The target was a peptidoglycan recognition protein 1-like protein from the leafhopper Macrosteles quadrilineatus, or possibly one domain of it.

Target sequence: MEDLRFVTRQQWRAQPSSFVPTMNPPAKMIMFGFPQQQYAPKGKPWLGSRPSYESAVSEIKFIQKMDLKKYPDIKYNFLIAPDGIVFEGRGWDKVPTLPSKYRIFSHLSYYIMFIGDFINEPPGDEYYIARNQLLQFGVRHNYLCKRFLLYTLNSNIKSPNEAYDFNKRSLTGSKF

The starting design was a 66-residue minibinder: MDLEKMDMETLAILLGLYFREYGVNYEATYKDNIVRVFDENGKQIAIFYKPKDLRKYIIDFLKANQ

Computed backbone of the complex, before any changes:
Amino acid sequence: MEDLRFVTRQQWRAQPSSFVPTMNPPAKMIMFGFPQQQYAPKGKPWLGSRPSYESAVSEIKFIQKMDLKKYPDIKYNFLIAPDGIVFEGRGWDKVPTLPSKYRIFSHLSYYIMFIGDFINEPPGDEYYIARNQLLQFGVRHNYLCKRFLLYTLNSNIKSPNEAYDFNKRSLTGSKF
Amino acid sequence: MDLEKMDMETLAILLGLYFREYGVNYEATYKDNIVRVFDENGKQIAIFYKPKDLRKYIIDFLKANQ
Repeated sequence: MEDLRFVTRQQWRAQPSSFVPTMNPPAKMIMFGFPQQQYAPKGKPWLGSRPSYESAVSEIKFIQKMDLKKYPDIKYNFLIAPDGIVFEGRGWDKVPTLPSKYRIFSHLSYYIMFIGDFINEPPGDEYYIARNQLLQFGVRHNYLCKRFLLYTLNSNIKSPNEAYDFNKRSLTGSKF
Repeated sequence: MDLEKMDMETLAILLGLYFREYGVNYEATYKDNIVRVFDENGKQIAIFYKPKDLRKYIIDFLKANQ
């Protein structure tokens, strides 16, 4: 809770957004995913073990740049980087852009993405700890329903009904 | 909300949202165009291969919980 490492749009120098619809809290769902392939379009692999803060900022700026070609802002409400650093995307007050097939749920969801290279190894525990801290903050501040649905994209093990109970331990992140 | 236009995965997400809304501790899962429902103990209590059958389950669930 008090140890959440959070980087605001101002801190990473996000581009200004165009109009994005305002979220009407509380949201009922978390759409969560991590790509098999990270954004590494310039042949500069983003290594999962020890990327610098500067490399994380560069990756997030690149993601926003690509998303701005089609959308009013980076698609995600939050992005989680190595060392459990949470970056503000659209934040708590704006509706995300979900993938087109899920877009009917955009107005009741927050969209969270892990960034990193997970081809050869799953995300480390620090990602899941940061995610859980972010979600606890969301519930405590009434951004997110106490009984929200956690839906995981691009997972070998999917449970659209996976509820995050604050009493549950998800520390290993080894769930499938 | 038009259930008739939703595919299996979208229906599974919607069912999961309804389980949360009504405080039912079931889990709906989706994989390879199959939806499964598990009770609070992790026991599979339903399986769906076609959207028509899953839509009926959702409608019946809503009727039972209104």

The site on the target comprised a helical stretch bearing Lys101, Tyr102 and Phe105, the strand residues Met29, Leu149 and Tyr151, neighbouring loops, and a second helical patch from Pro160 to Tyr164. The binder's first helix lay across the former region, while its strands approached the latter. All structures and changes in binding described here came from computation, not experiment. Each candidate was made from the incumbent, the best design up to that point, and compared with it.

The first candidate was p.Ile13Ala + p.Glu27Lys. In the first helix, Ile13 had nestled among target Met29, Tyr102, Phe105 and Tyr151; on the first strand, Glu27 had hydrogen-bonded to target Ser159 and touched Asn161. Computed binding fell sharply, and the binder could not be placed reliably. Either the lost hydrophobic bulk or the charge reversal could have been responsible.

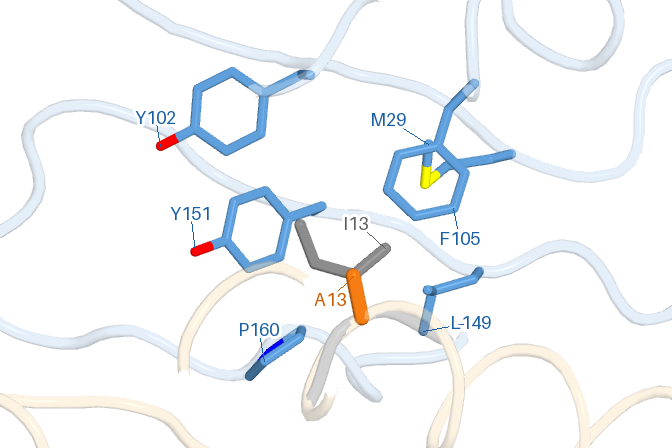
The p.Ile13Ala mutation near target Met29, Tyr102, Phe105 and Tyr151, with the old side chain in gray, the new one in orange and target residues in blue. Dashes in these pictures mark polar contacts in a single prediction; the text counts only contacts that most of the models share.

In p.Ile13Thr + p.Arg20Ser, the same isoleucine changed together with Arg20, which had lain along target Arg147, Phe148 and Leu149 and made a backbone hydrogen bond to Arg147. This candidate ranked far worse, again without a dependable binding mode. Both replacements were shorter and probably covered less of the target, but their effects could not be separated.

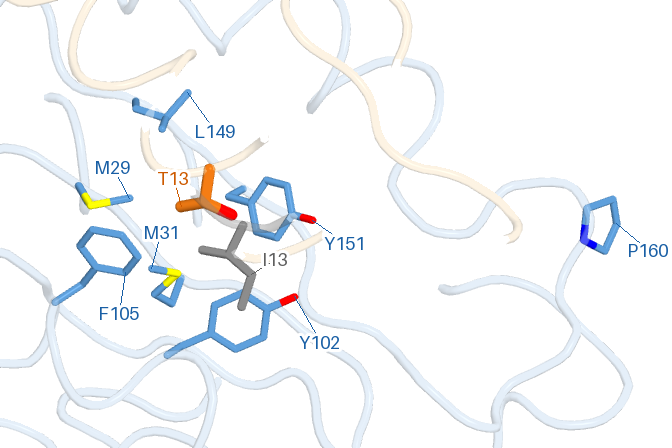
The p.Ile13Thr mutation with target Met29, Tyr102, Phe105 and Tyr151.

The mutation p.Thr29Val altered a first-strand residue that had only grazed target Ser159 and Pro160. The modelled interaction grew stronger, and this candidate became the incumbent. Val29 rested against Pro160, suggesting that a methyl suited the nonpolar ring better than a hydroxyl. The binder also shifted: Glu27 met target Tyr164, Lys31 hydrogen-bonded to the backbone of target Ile157, and the backbone of Glu21 bonded to target Arg147.

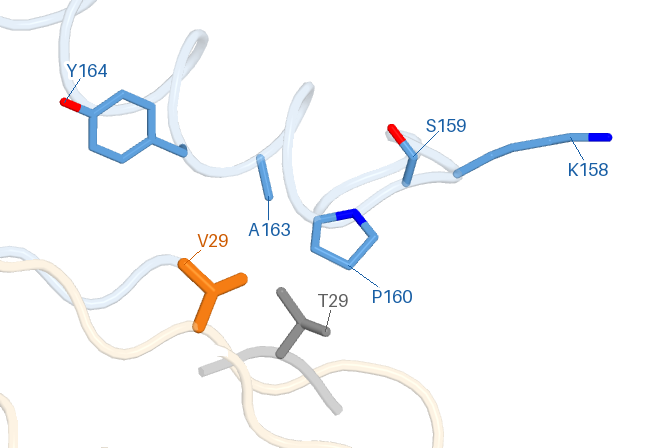
The p.Thr29Val mutation with target Ser159, Pro160 and Tyr164.

On the second strand, p.Phe38Met replaced a ring that had contacted target Pro160, Asn161 and Tyr164. The ranking was essentially unchanged, so the incumbent stayed. Met38 retained only the Tyr164 contact, which implied that a flexible hydrophobic chain could serve about as well here.

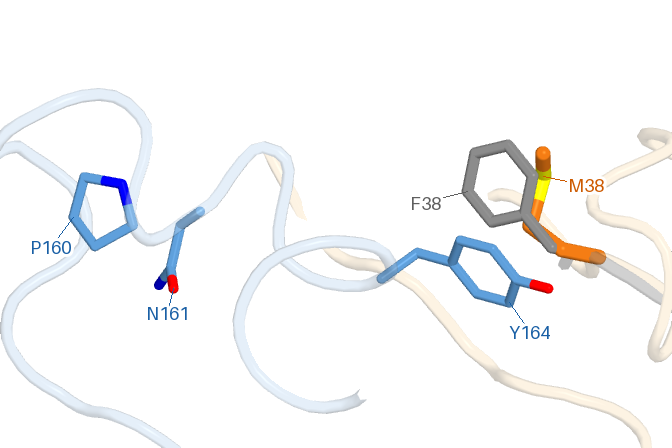
The p.Phe38Met mutation with target Pro160, Asn161 and Tyr164.

Next came p.Leu17Ser, at a first-helix leucine seated against target Lys28, Phe105, Leu108 and Leu149. Computed binding went down steeply. Ser17 merely brushed target Lys28, Met29 and Leu149, and although binder Leu14 now reached Phe105, the small polar side chain probably left this hydrophobic patch underfilled.

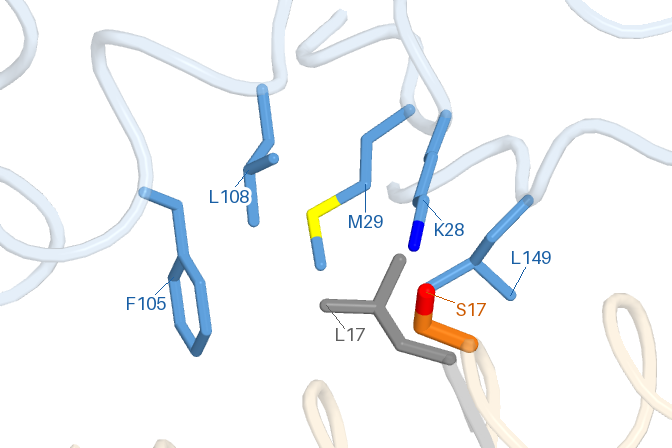
The p.Leu17Ser mutation with target Lys28, Phe105, Leu108 and Leu149.

The pair p.Gly16Asp + p.Glu27Arg changed a helical glycine that had skimmed target Leu149 and the glutamate that lay against target Tyr164. The modelled interaction became much weaker. Asp16 touched Leu149 and hydrogen-bonded to target Tyr151, while Arg27 scarcely reached Leu149. In the shifted complex, binder Glu9 lost its bond to Tyr151 and binder Arg20 came close to the like-charged target Arg147. The new hydrogen bond may thus have come at the expense of an existing one, although neither mutation was tested alone.

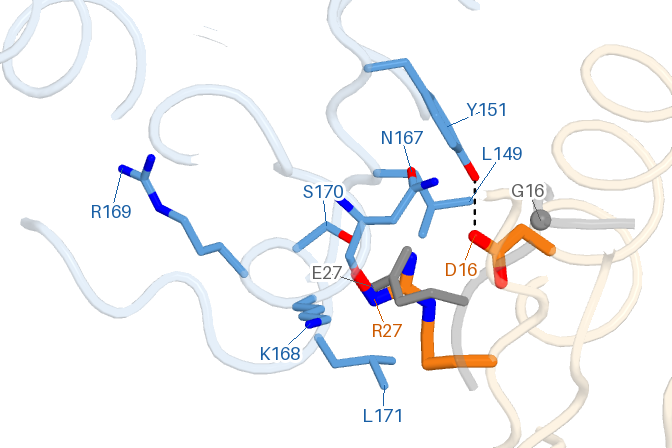
The p.Gly16Asp + p.Glu27Arg mutations with target Leu149, Tyr151 and residues Asn167 to Leu171.

With p.Glu9Phe + p.Leu17Met, the leucine was varied alongside Glu9, which had formed a salt bridge with target Lys101 and hydrogen bonds to Tyr102 and Tyr151. The result ranked far below the incumbent. Phe9 leaned on Lys101 and Tyr102 but could not supply those polar bonds, and Met17 touched only target Lys28 and Met29 as the binder moved. Either loss might have contributed.

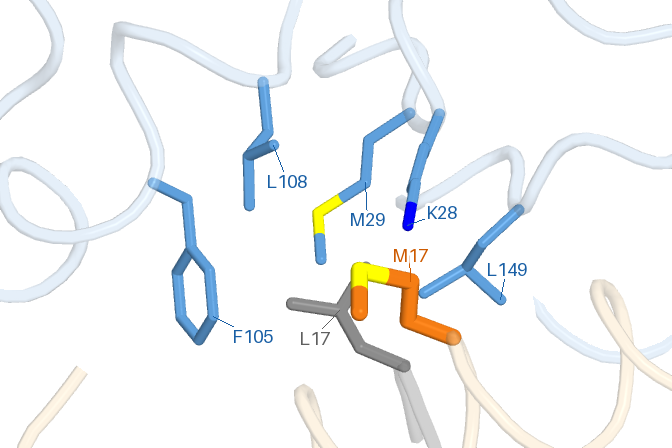
The p.Leu17Met mutation with target Lys28, Met29, Phe105 and Leu108.

The mutation p.Arg36Glu reversed the charge of a second-strand residue that had rested on target Pro160. Computed binding went down. Glu36 made no lasting contact, and the repositioned binder lost the contacts of Glu27, Val29 and Lys31 with target Tyr164, Pro160 and Ile157, respectively. A shorter, acidic side chain was presumably a poorer cover for the proline.

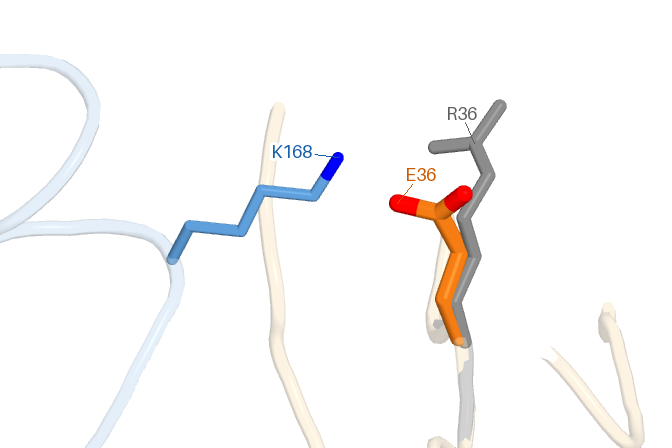
The p.Arg36Glu mutation with target Lys168.

Both mutations in p.Glu27Lys + p.Val29Ile fell on the first strand, where the old residues had touched target Tyr164 and Pro160, respectively. A large drop in computed binding followed. Neither new residue held on to the target, and binder Lys31 let go of target Ile157 and Lys158. The strand seemed to have loosened, whether through added charge, added bulk or both.

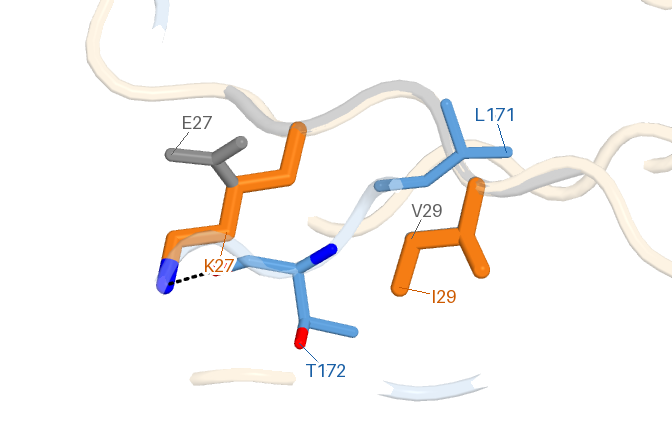
The p.Glu27Lys + p.Val29Ile mutations with target Leu171 and Thr172.

The candidate p.Glu9Gln + p.Arg20Glu neutralised the partner of target Lys101 and reversed the charge of the arginine, which in the incumbent also hydrogen-bonded to the backbone of target Phe148. It ranked far worse, and its placement was uncertain. Glutamine could not form the salt bridge, nor could glutamate donate arginine's side-chain hydrogen bonds, so either change was a plausible cause.

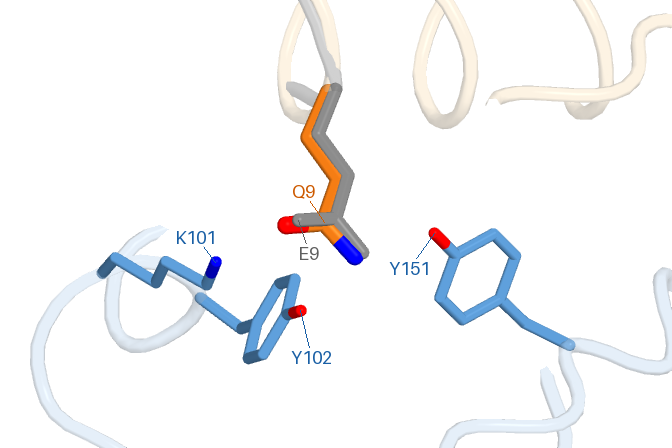
The p.Glu9Gln mutation with target Lys101, Tyr102 and Tyr151.

In p.Ile13Asp, the residue enclosed by target Met29, Tyr102, Phe105 and Tyr151 was changed on its own. The modelled interaction weakened greatly, leaving no trustworthy arrangement of the complex. Burying a carboxylate among these side chains would be costly. Together with the alanine and threonine candidates, this suggested a need for a sizeable hydrophobic residue.

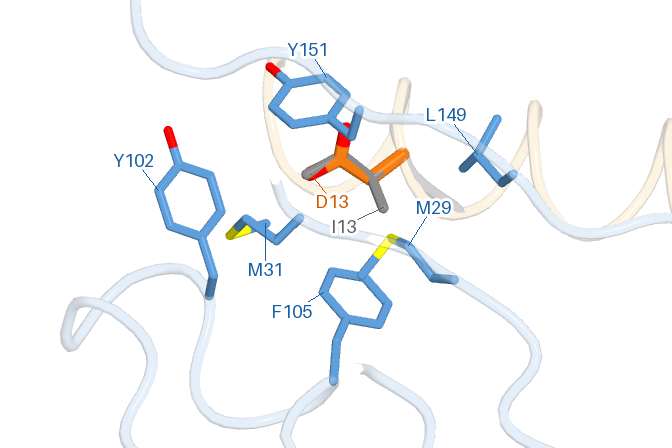
The p.Ile13Asp mutation with target Met29, Tyr102, Phe105 and Tyr151.

The arginine resting on target Pro160 was the site of p.Arg36Leu. Computed binding held roughly level, and the incumbent was retained. Leu36 kept the proline contact; binder Val29 gained target Tyr164, while binder Phe38 lost Pro160. Set beside the glutamate result, this implied that nonpolar contact mattered more at position 36 than positive charge.

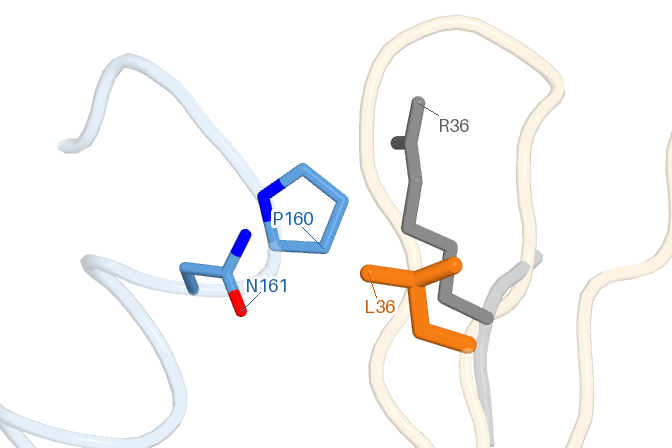
The p.Arg36Leu mutation with target Pro160 and Asn161.

The mutation p.Leu17Phe enlarged the residue that had sat against target Lys28, Phe105, Leu108 and Leu149. This candidate ranked much worse. Phe17 touched target Lys28, Met29 and Leu108 but missed Phe105 and Leu149, and the displaced binder lost the backbone hydrogen bonds from Arg20 and Glu21 to target Arg147. Since smaller, unbranched and aromatic replacements had all appeared in poorer candidates, leucine's shape probably mattered as well as its hydrophobicity.

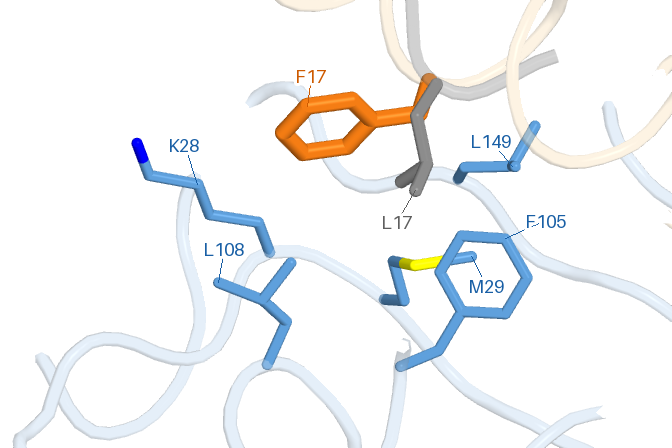
The p.Leu17Phe mutation with target Lys28, Met29, Phe105 and Leu108.

In p.Tyr30Asp + p.Arg36Ala, a first-strand tyrosine at the fringe of target Tyr151 changed along with the arginine on target Pro160. Computed binding dropped substantially. Asp30 only brushed Pro160, Ala36 had no persistent partner, and binder Arg20 lost its backbone bond to target Arg147. Uncovering the proline may have contributed, as may disturbing the strand with an aspartate.

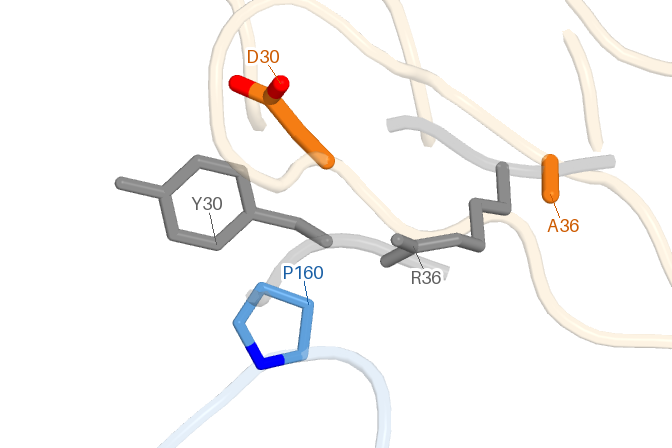
The p.Tyr30Asp + p.Arg36Ala mutations with target Pro160.

The combination p.Thr10Gln + p.Ile59Lys involved a first-helix threonine touching target Phe105 and a second-helix isoleucine with no sustained target contact. Computed binding went up, and both mutations passed into the new incumbent. Gln10 hydrogen-bonded to the backbone of target Lys101 and lay against Ile104 and Phe105, which binder Met1 now also reached. Lys59 remained off the interface. Glutamine's longer reach offered a plausible explanation, but no candidate separated the two mutations.

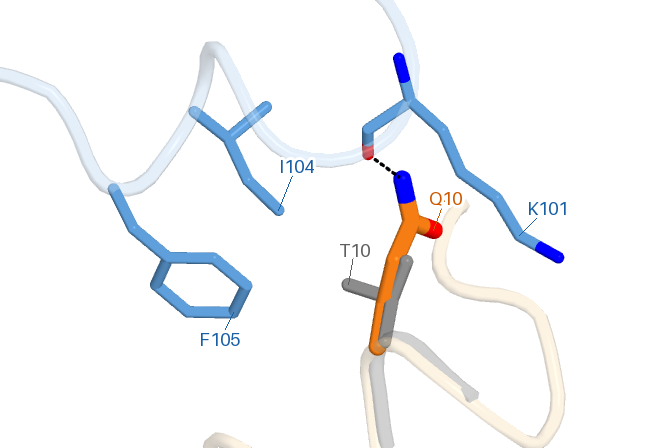
The p.Thr10Gln mutation with target Lys101, Ile104 and Phe105.

The mutation p.Glu21Ile replaced a first-helix residue whose backbone had hydrogen-bonded to target Arg147. The modelled interaction became weaker. Ile21 settled against target Lys28, while binder Leu17 lost target Phe105, Leu108 and Leu149. The new contact apparently did not compensate for unseating the leucine.

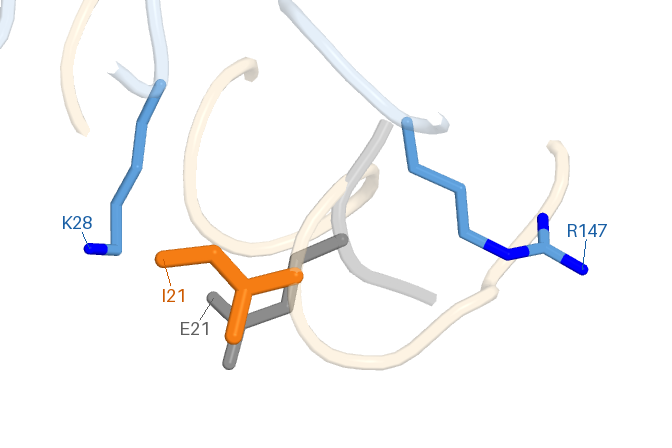
The p.Glu21Ile mutation with target Lys28 and Arg147.

The best design overall was therefore p.Thr10Gln + p.Thr29Val + p.Ile59Lys, which ranked far better than the starting design and had a confidently predicted interface.

Final sequence: MDLEKMDMEQLAILLGLYFREYGVNYEAVYKDNIVRVFDENGKQIAIFYKPKDLRKYIKDFLKANQ

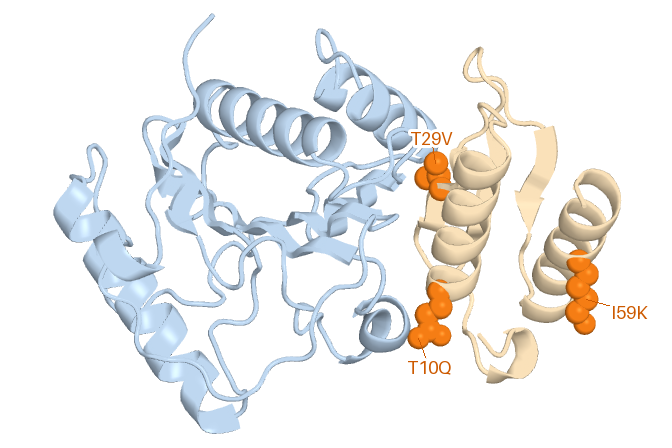
The final complex, with the target in pale blue, the binder in pale orange and the side chains that differ from the start as orange spheres.

For this target, the predictions favored a helix with a closely fitted hydrophobic centre: isoleucine at binder position 13, among target Met29, Tyr102, Phe105 and Tyr151, and leucine at 17, against target Phe105, Leu108 and Leu149. Polar residues flanked it, with Glu9 engaging target Lys101, Tyr102 and Tyr151, Gln10 reaching the Lys101 backbone, and Arg20 and Glu21 meeting the target's Arg147 loop. The evidence for positions 9, 10 and 20 came only from paired mutations. On the binder's strands, the predictions favored nonpolar cover for target Pro160 and Tyr164, supplied by valine at 29, arginine or leucine at 36, and phenylalanine or methionine at 38. They weighed against small or charged residues at 13, serine or phenylalanine at 17, isoleucine at 21 and glutamate at 36, and, less certainly, against aspartate at 16 or 30 and a positive charge at 27.